Designing a minibinder against a MarR family regulator

The target was a MarR family transcriptional regulator from Bacillota.

Target sequence: MNRVFDQALMAYNKETKKLDDLYRSAAKTCGMAECAFWILYTLRVEEKSFTQAEICEFLVEPKQTVNSALKKLVAEGYLALSAGTDQRSKLVRLTPKGEQLARERVDRIPEAEAAALRAMSPDDRAAFLRLTRQYRLLFEQQLRTLSSQGGTPPDPAAQQ

Starting binder sequence: MTFALAHRVFRRLMRLYLQFLARRAGIHSDENAEFFAQFSGPDGDREFEAMYERALRRVDRFYDRLA

A model of the two together, with the target as the first chain:
């Protein structure tokens, strides 16, 4: 048994869970449902237009959950749909009312993220981003190996 | 895509992939059942894998822009 690596994985998982909890708390502090928060966050920080279908795929959430949040945001005047060939192809954009809501409630979160990164030294920030990508690519490669074996999948409990 | 979005998407995709494998092995879980209902048809496995690959490419493009 390689306990050093087991302990490192436990520490990493604990830190990522703490980070997830911070985002969950941030949405609650902004006074909105988590799905609505992530829709607004995404529209504020991304430099592209999204269709309804693209938002669902981008967030990797159930279509009904995302569509319900979008309908509510449109009905409340925060989002608008523009021209498209069908309902799913219509572009979703913030209205002026939605932009004000995002400035008041949402923007402080990506601003805090940017400030946290700026507080790291340039060398540490570069290493953080490089190592985060490196671990993701290595883990992803291992998961693809499981998919390509074609046999009985490993017990998920043993792999966690 | 920000780091936060890339990280959130990555963690969600990894959990979903493990659950996808478990479901194909006959291990049942109610976790993310509404999400997996989208992939219950005869082409569901292929559609899930296509969605998974598209989402991972978005995460990869984020890191490519940091280079």

Every structure and outcome described here was a computed prediction, not a laboratory measurement.

The first design changed E to D at position 53 of the binder and scored level with the start. In the binder's third helix, E53 had formed a salt bridge with target R144. The shorter aspartate kept that bridge, although it lay near the like charge of target E140. Either acid seemed able to serve here, and the starting sequence remained the current lead.

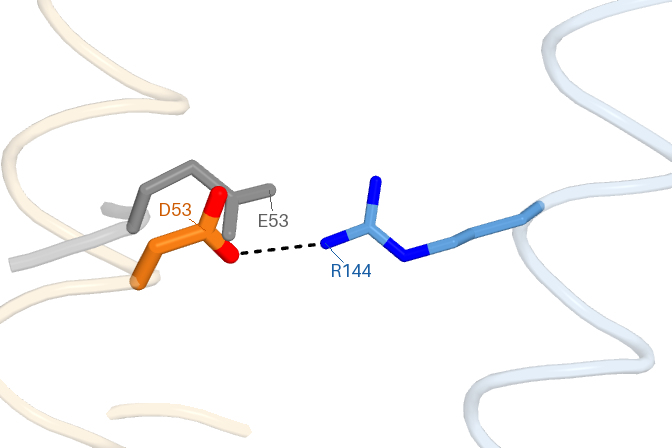
E to D at position 53 beside target R144, with the old side chain gray, the new one orange and target residues blue. These views use one predicted model apiece and draw its polar contacts as dashes; a bond that most other predictions lack is treated as absent in the text.

Combining A to L at position 22, V to E at position 59 and L to K at position 66 left the modelled interaction essentially unchanged. Before and after, position 22 only grazed the target's C-terminal tail, and position 59 only grazed target R136. K66 rested against target L129 as the leucine had, plausibly using the hydrocarbon part of its side chain. None of these mutations was kept.

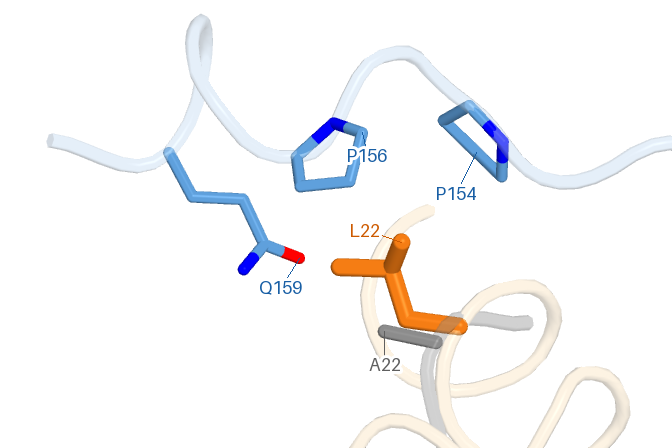
A to L at position 22, with target P154, P156 and Q159.

With V to T at position 9, the design came out ahead in the prediction and became the current lead. Threonine is about the size of valine but carries a hydroxyl, and both made only marginal contact with target F58 and V60 from the first helix. Nearby, binder T2, A4 and H7 gained contacts with target Y41, W38 and L19, respectively. The helix may have seated itself better, though the contacts at position 9 did not explain why.

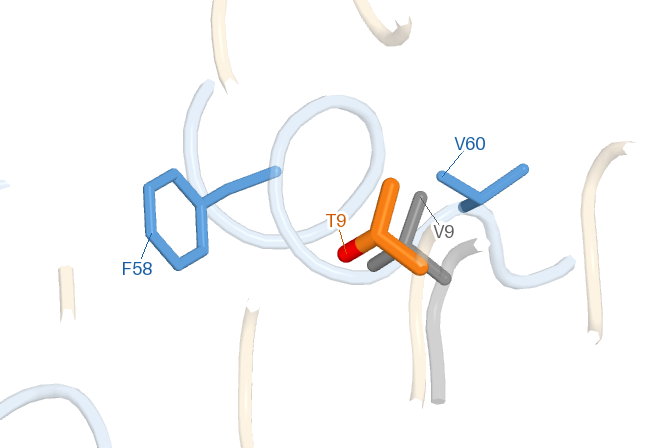
V to T at position 9, with target F58 and V60.

Changing M to F at position 51 made no appreciable difference to the prediction. The methionine, in the third helix, had scarcely reached target V60, whereas the ring lay against both V60 and E57. Meanwhile, binder F3 gained contact with target T132, but binder A4 left target W38 and binder R11 lost a hydrogen bond to target T16. The gains and losses may have cancelled, and the mutation was set aside.

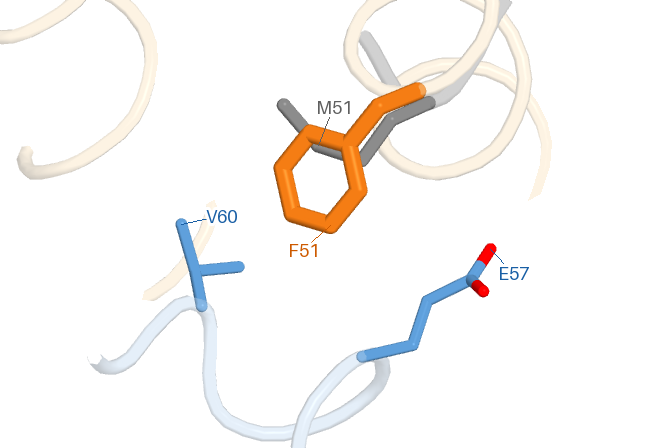
M to F at position 51, with target E57 and V60.

The mutation of L to Y at position 5 was predicted to destabilize the complex severely. Early in the first helix, L5 had nestled among the target's aromatic W38, Y41 and F58. Tyrosine touched F58 and hydrogen bonded to its backbone, but gave up W38 and Y41, while binder R58 lost its own bond to that backbone. The larger, more polar ring probably fitted this hydrophobic site poorly, and leucine stayed.

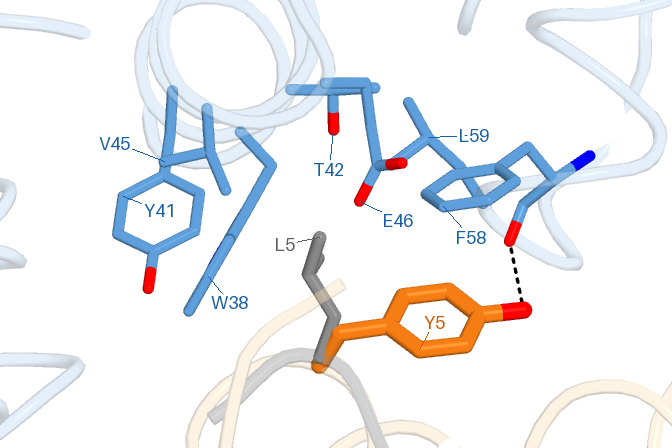
L to Y at position 5, with target residues including W38, Y41 and F58.

A design carrying L to I at position 5, R to E at position 8 and R to K at position 58 scored far below the current lead and was discarded. The original residues had gripped target W38, Y41 and the stretch from E57 to E61, but the mutant could not be placed reliably, so its contacts were unknown. Charge reversal at position 8, which had formed a salt bridge with target E61, was a plausible cause, although the three effects could not be separated.

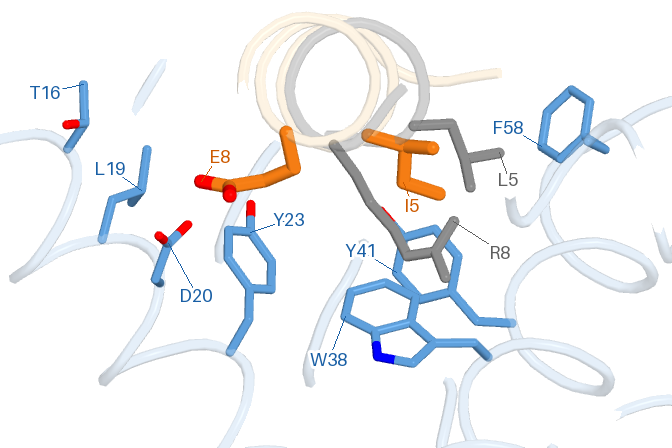
L to I at position 5 and R to E at position 8, with target residues including W38, Y41 and F58.

The modelled interaction got stronger with F to L at position 3. At the start of the first helix, the phenylalanine had leaned on target F128 and L129. Leucine held on to both and also reached target L117, suggesting that a branched aliphatic side chain fitted this hydrophobic patch better than a flat ring. Although binder A4 and H7 lost their respective contacts with target W38 and L19, this design became the current lead.

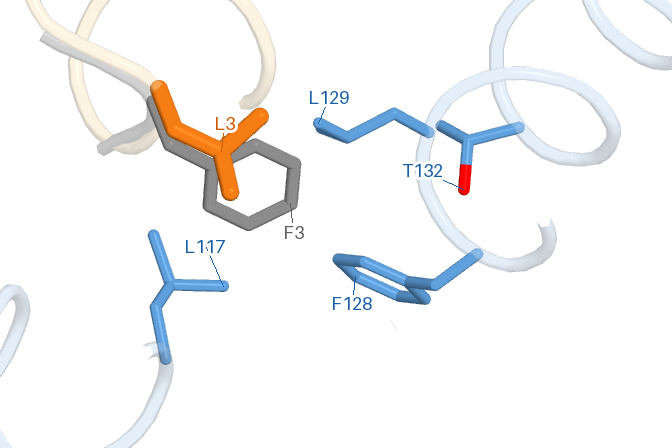
F to L at position 3, with target L117, F128, L129 and T132.

Together, F to V at position 10, M to Q at position 14 and M to F at position 51 were expected to enhance affinity, and all were carried forward. In the first helix, V10 stayed against target R136, and Q14 added target L143 to the existing contact with F139. F51 again met target E57 and V60. Elsewhere, binder R24 gained a hydrogen bond to target S147 and binder E49 a salt bridge to target R144, while binder F35 drew away from target E61 and P62. No single mutation could take the credit, and F51 alone had been neutral in an earlier background.

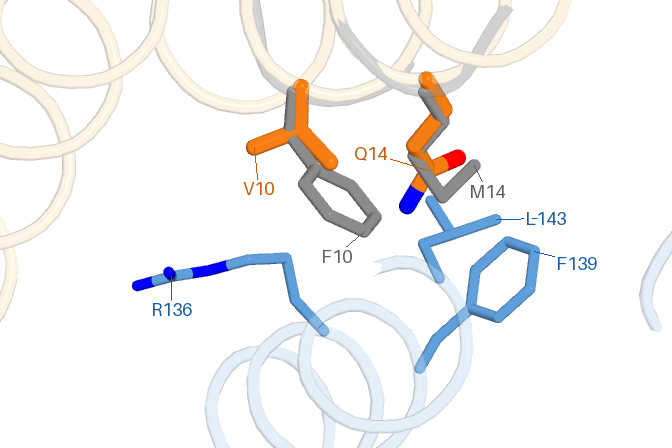
M to Q at position 14 and F to V at position 10, with target R136, F139 and L143.

The design with R to Y at position 58 came out behind in the prediction. From the third helix, the arginine had made a salt bridge with target E57, hydrogen bonded to its backbone and lain against target F58. Tyrosine still touched both residues but made neither polar interaction. A new hydrogen bond from binder T9 to the backbone of target F58 apparently did not compensate, and arginine was retained.

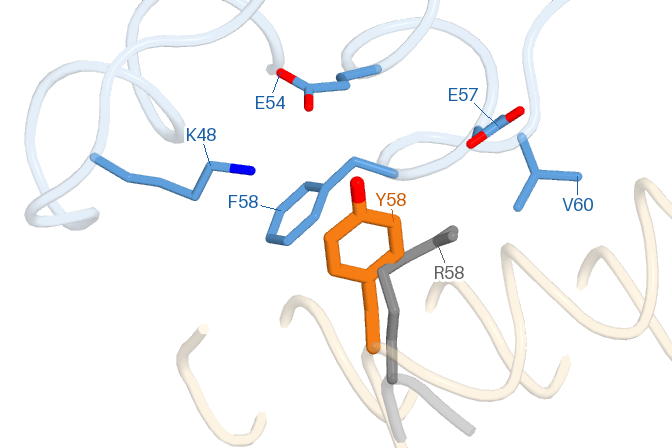
R to Y at position 58, with target residues including E57, F58 and V60.

Mutating L to P at position 56 made the modelled interaction far weaker. The leucine had rested on target E140, which proline hardly reached. Proline also lacks the amide hydrogen that a helical backbone needs, so it probably distorted the third helix. Consistent with that, binder F51 lost contact with target E57, and binder E53 lost its salt bridge to target R144. The current lead stood.

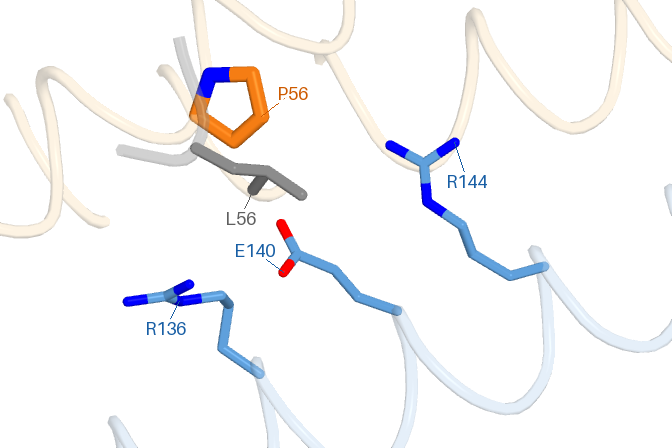
L to P at position 56, with target R136, E140 and R144.

Predicted affinity held steady after R to A at position 11. This first-helix arginine had touched target T16 and paired with target D20, whereas alanine made no lasting contact. The salt bridge seemed to contribute little, as can happen when water competes well for both charges. With nothing gained, the mutation was not adopted.

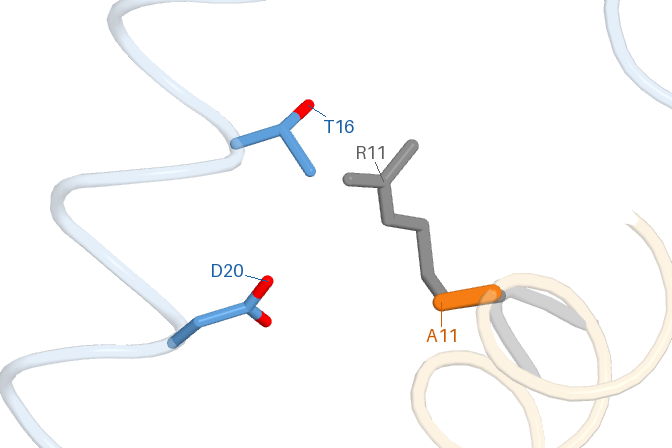
R to A at position 11, with target T16 and D20.

A design with R to Y at position 24 scored on a par with the current lead and was not kept. Toward the far end of the first helix, the arginine's hydrogen bond to target S147 gave way to contact between tyrosine and target P153. Aromatic rings often sit well against proline, so the exchange may have been even, or neither contact may have mattered much.

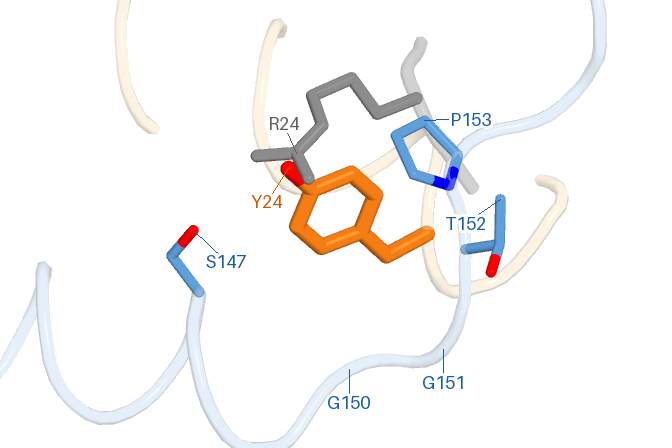
R to Y at position 24, with the old binder laid onto the new pose and target residues including S147 and P153.

R to Y at position 8 was expected to reduce affinity sharply. Like the arginine, tyrosine lay against target W38 and L59. However, it replaced the salt bridge to target E61 with a hydrogen bond and made no bond to the L59 backbone. Binder R58 also lost its salt bridge to target E57. Bulk alone appeared insufficient at a site suited to arginine's positive charge and hydrogen bond donors, and R8 stayed.

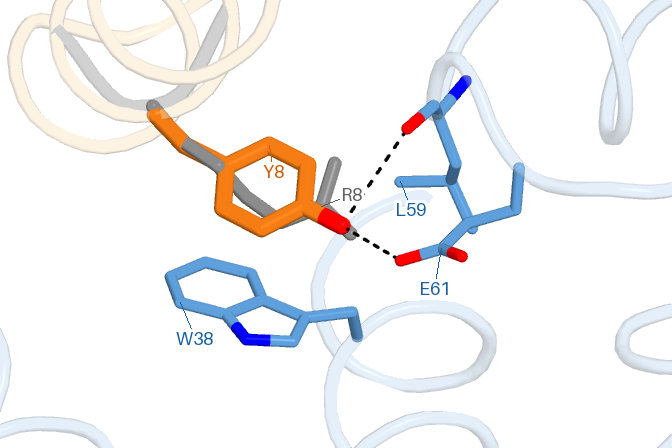
R to Y at position 8, with target W38, L59 and E61.

With Y to S at position 63, the design scored below the current lead. Near the end of the third helix, the tyrosine had spanned target L129 and R133, but the small serine reached only R133. Binder L3 also lost touch with target L129, and the bridge from binder R58 to target E57 disappeared. The ring probably helped cover the hydrophobic patch it shared with L3, and it was retained.

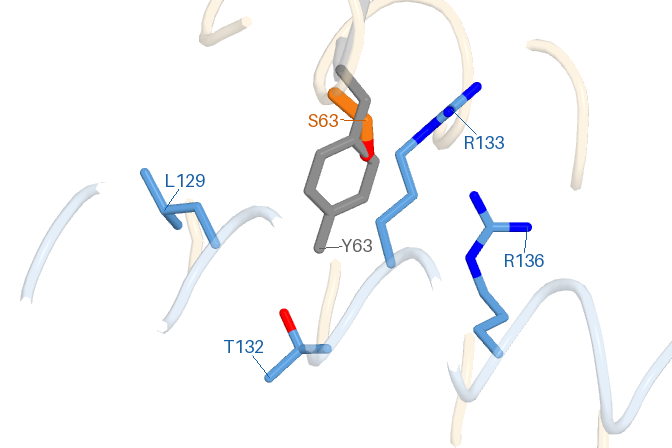
Y to S at position 63, with target L129, T132, R133 and R136.

The prediction hardly moved for E to D at position 34. Both acids touched target P62 from the binder's second helix, so side chain length seemed unimportant there. The salt bridge between binder E49 and target R144 was lost without evident cost. The current lead kept its glutamate.

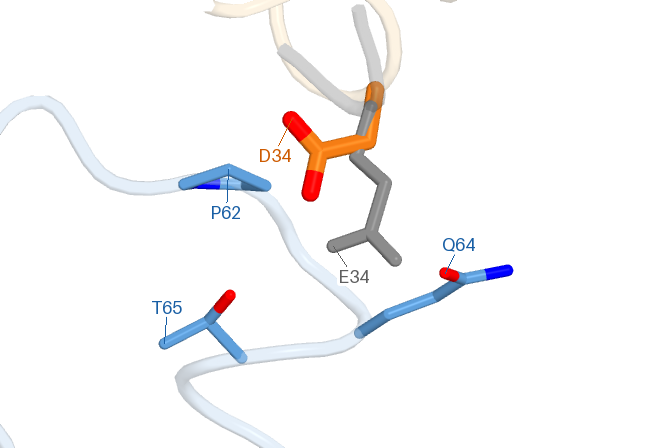
E to D at position 34, with target P62, Q64 and T65.

R to K at position 24 was predicted neither to stabilize nor to destabilize the complex, and it was not carried forward. Lysine preserved the charge but only brushed target S147, losing the hydrogen bond, and binder R12 lost its salt bridge to target E61. Since tyrosine had also been tolerated, the bond from position 24 appeared dispensable.

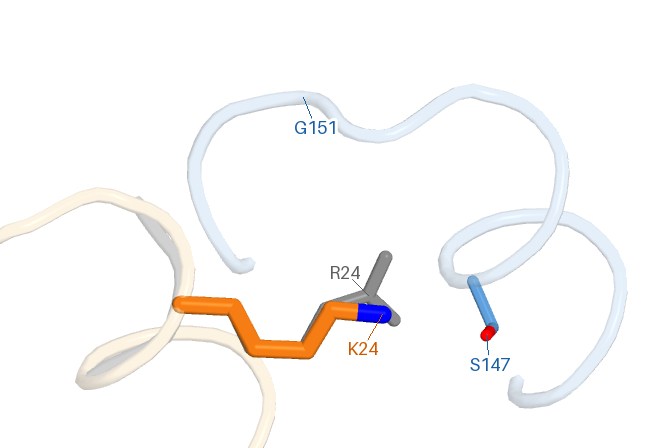
R to K at position 24, with target S147 and G151.

A design combining H to F at position 7, Q to M at position 14 and Y to F at position 52 came out about even with the current lead and did not replace it. Position 7 switched from target L19 to target F128 and T132. M14 kept target F139 but lost L143, and F52 touched target E140 as well as R144. Binder Y63 also gained a hydrogen bond to target T132. These changes may have been individually minor or may have offset one another.

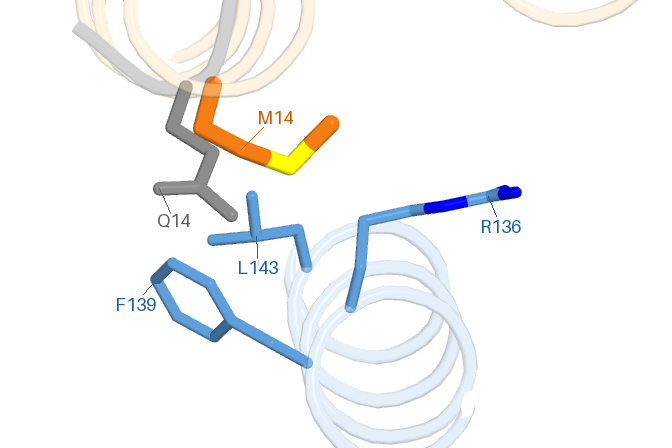
Q to M at position 14, with target R136, F139 and L143.

The best design overall therefore carried F to L at position 3, V to T at position 9, F to V at position 10, M to Q at position 14 and M to F at position 51. It scored far above the start, and its interface was predicted with confidence.

Final binder sequence: MTLALAHRTVRRLQRLYLQFLARRAGIHSDENAEFFAQFSGPDGDREFEAFYERALRRVDRFYDRLA

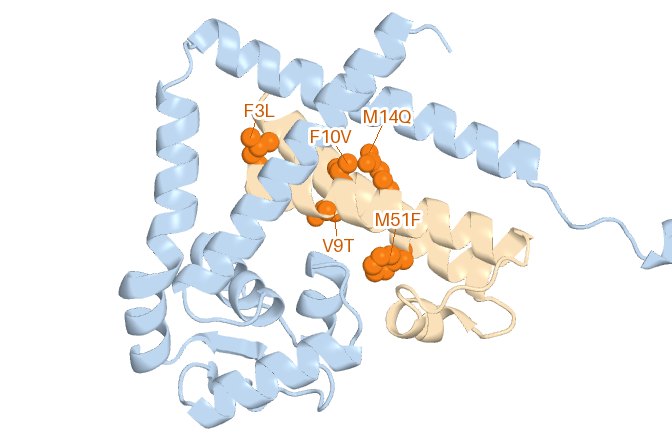
The whole final complex, with the target pale blue, the binder pale orange and side chains that differ from the start as orange spheres.

Against this target, the predictions favored well-fitted hydrophobic side chains at two patches. Binder L5 sat among target W38, Y41 and F58, while binder L3 met target L117, F128 and L129, with the ring of binder Y63 also covering L129. At both 3 and 5, leucine did better than the aromatic residue it was compared with. Along the target's stretch from E57 to E61, the predictions favored arginines at binder positions 8 and 58, each pairing with a glutamate and hydrogen bonding to the backbone. They also favored threonine at position 9 and, as a group, V10, Q14 and F51.

The binder changes to avoid, according to the predictions, were tyrosine at 5, 8 or 58, serine at 63, proline within the third helix at 56, and the combination of I5, E8 and K58. Positions 11, 24, 34 and 53 tolerated the substitutions tried without benefit. Salt bridges thus seemed unequal in value: the one to target D20 could be spared, whereas the arginines that joined charge pairing to backbone hydrogen bonds and contact with aromatic residues appeared central to the modelled interface.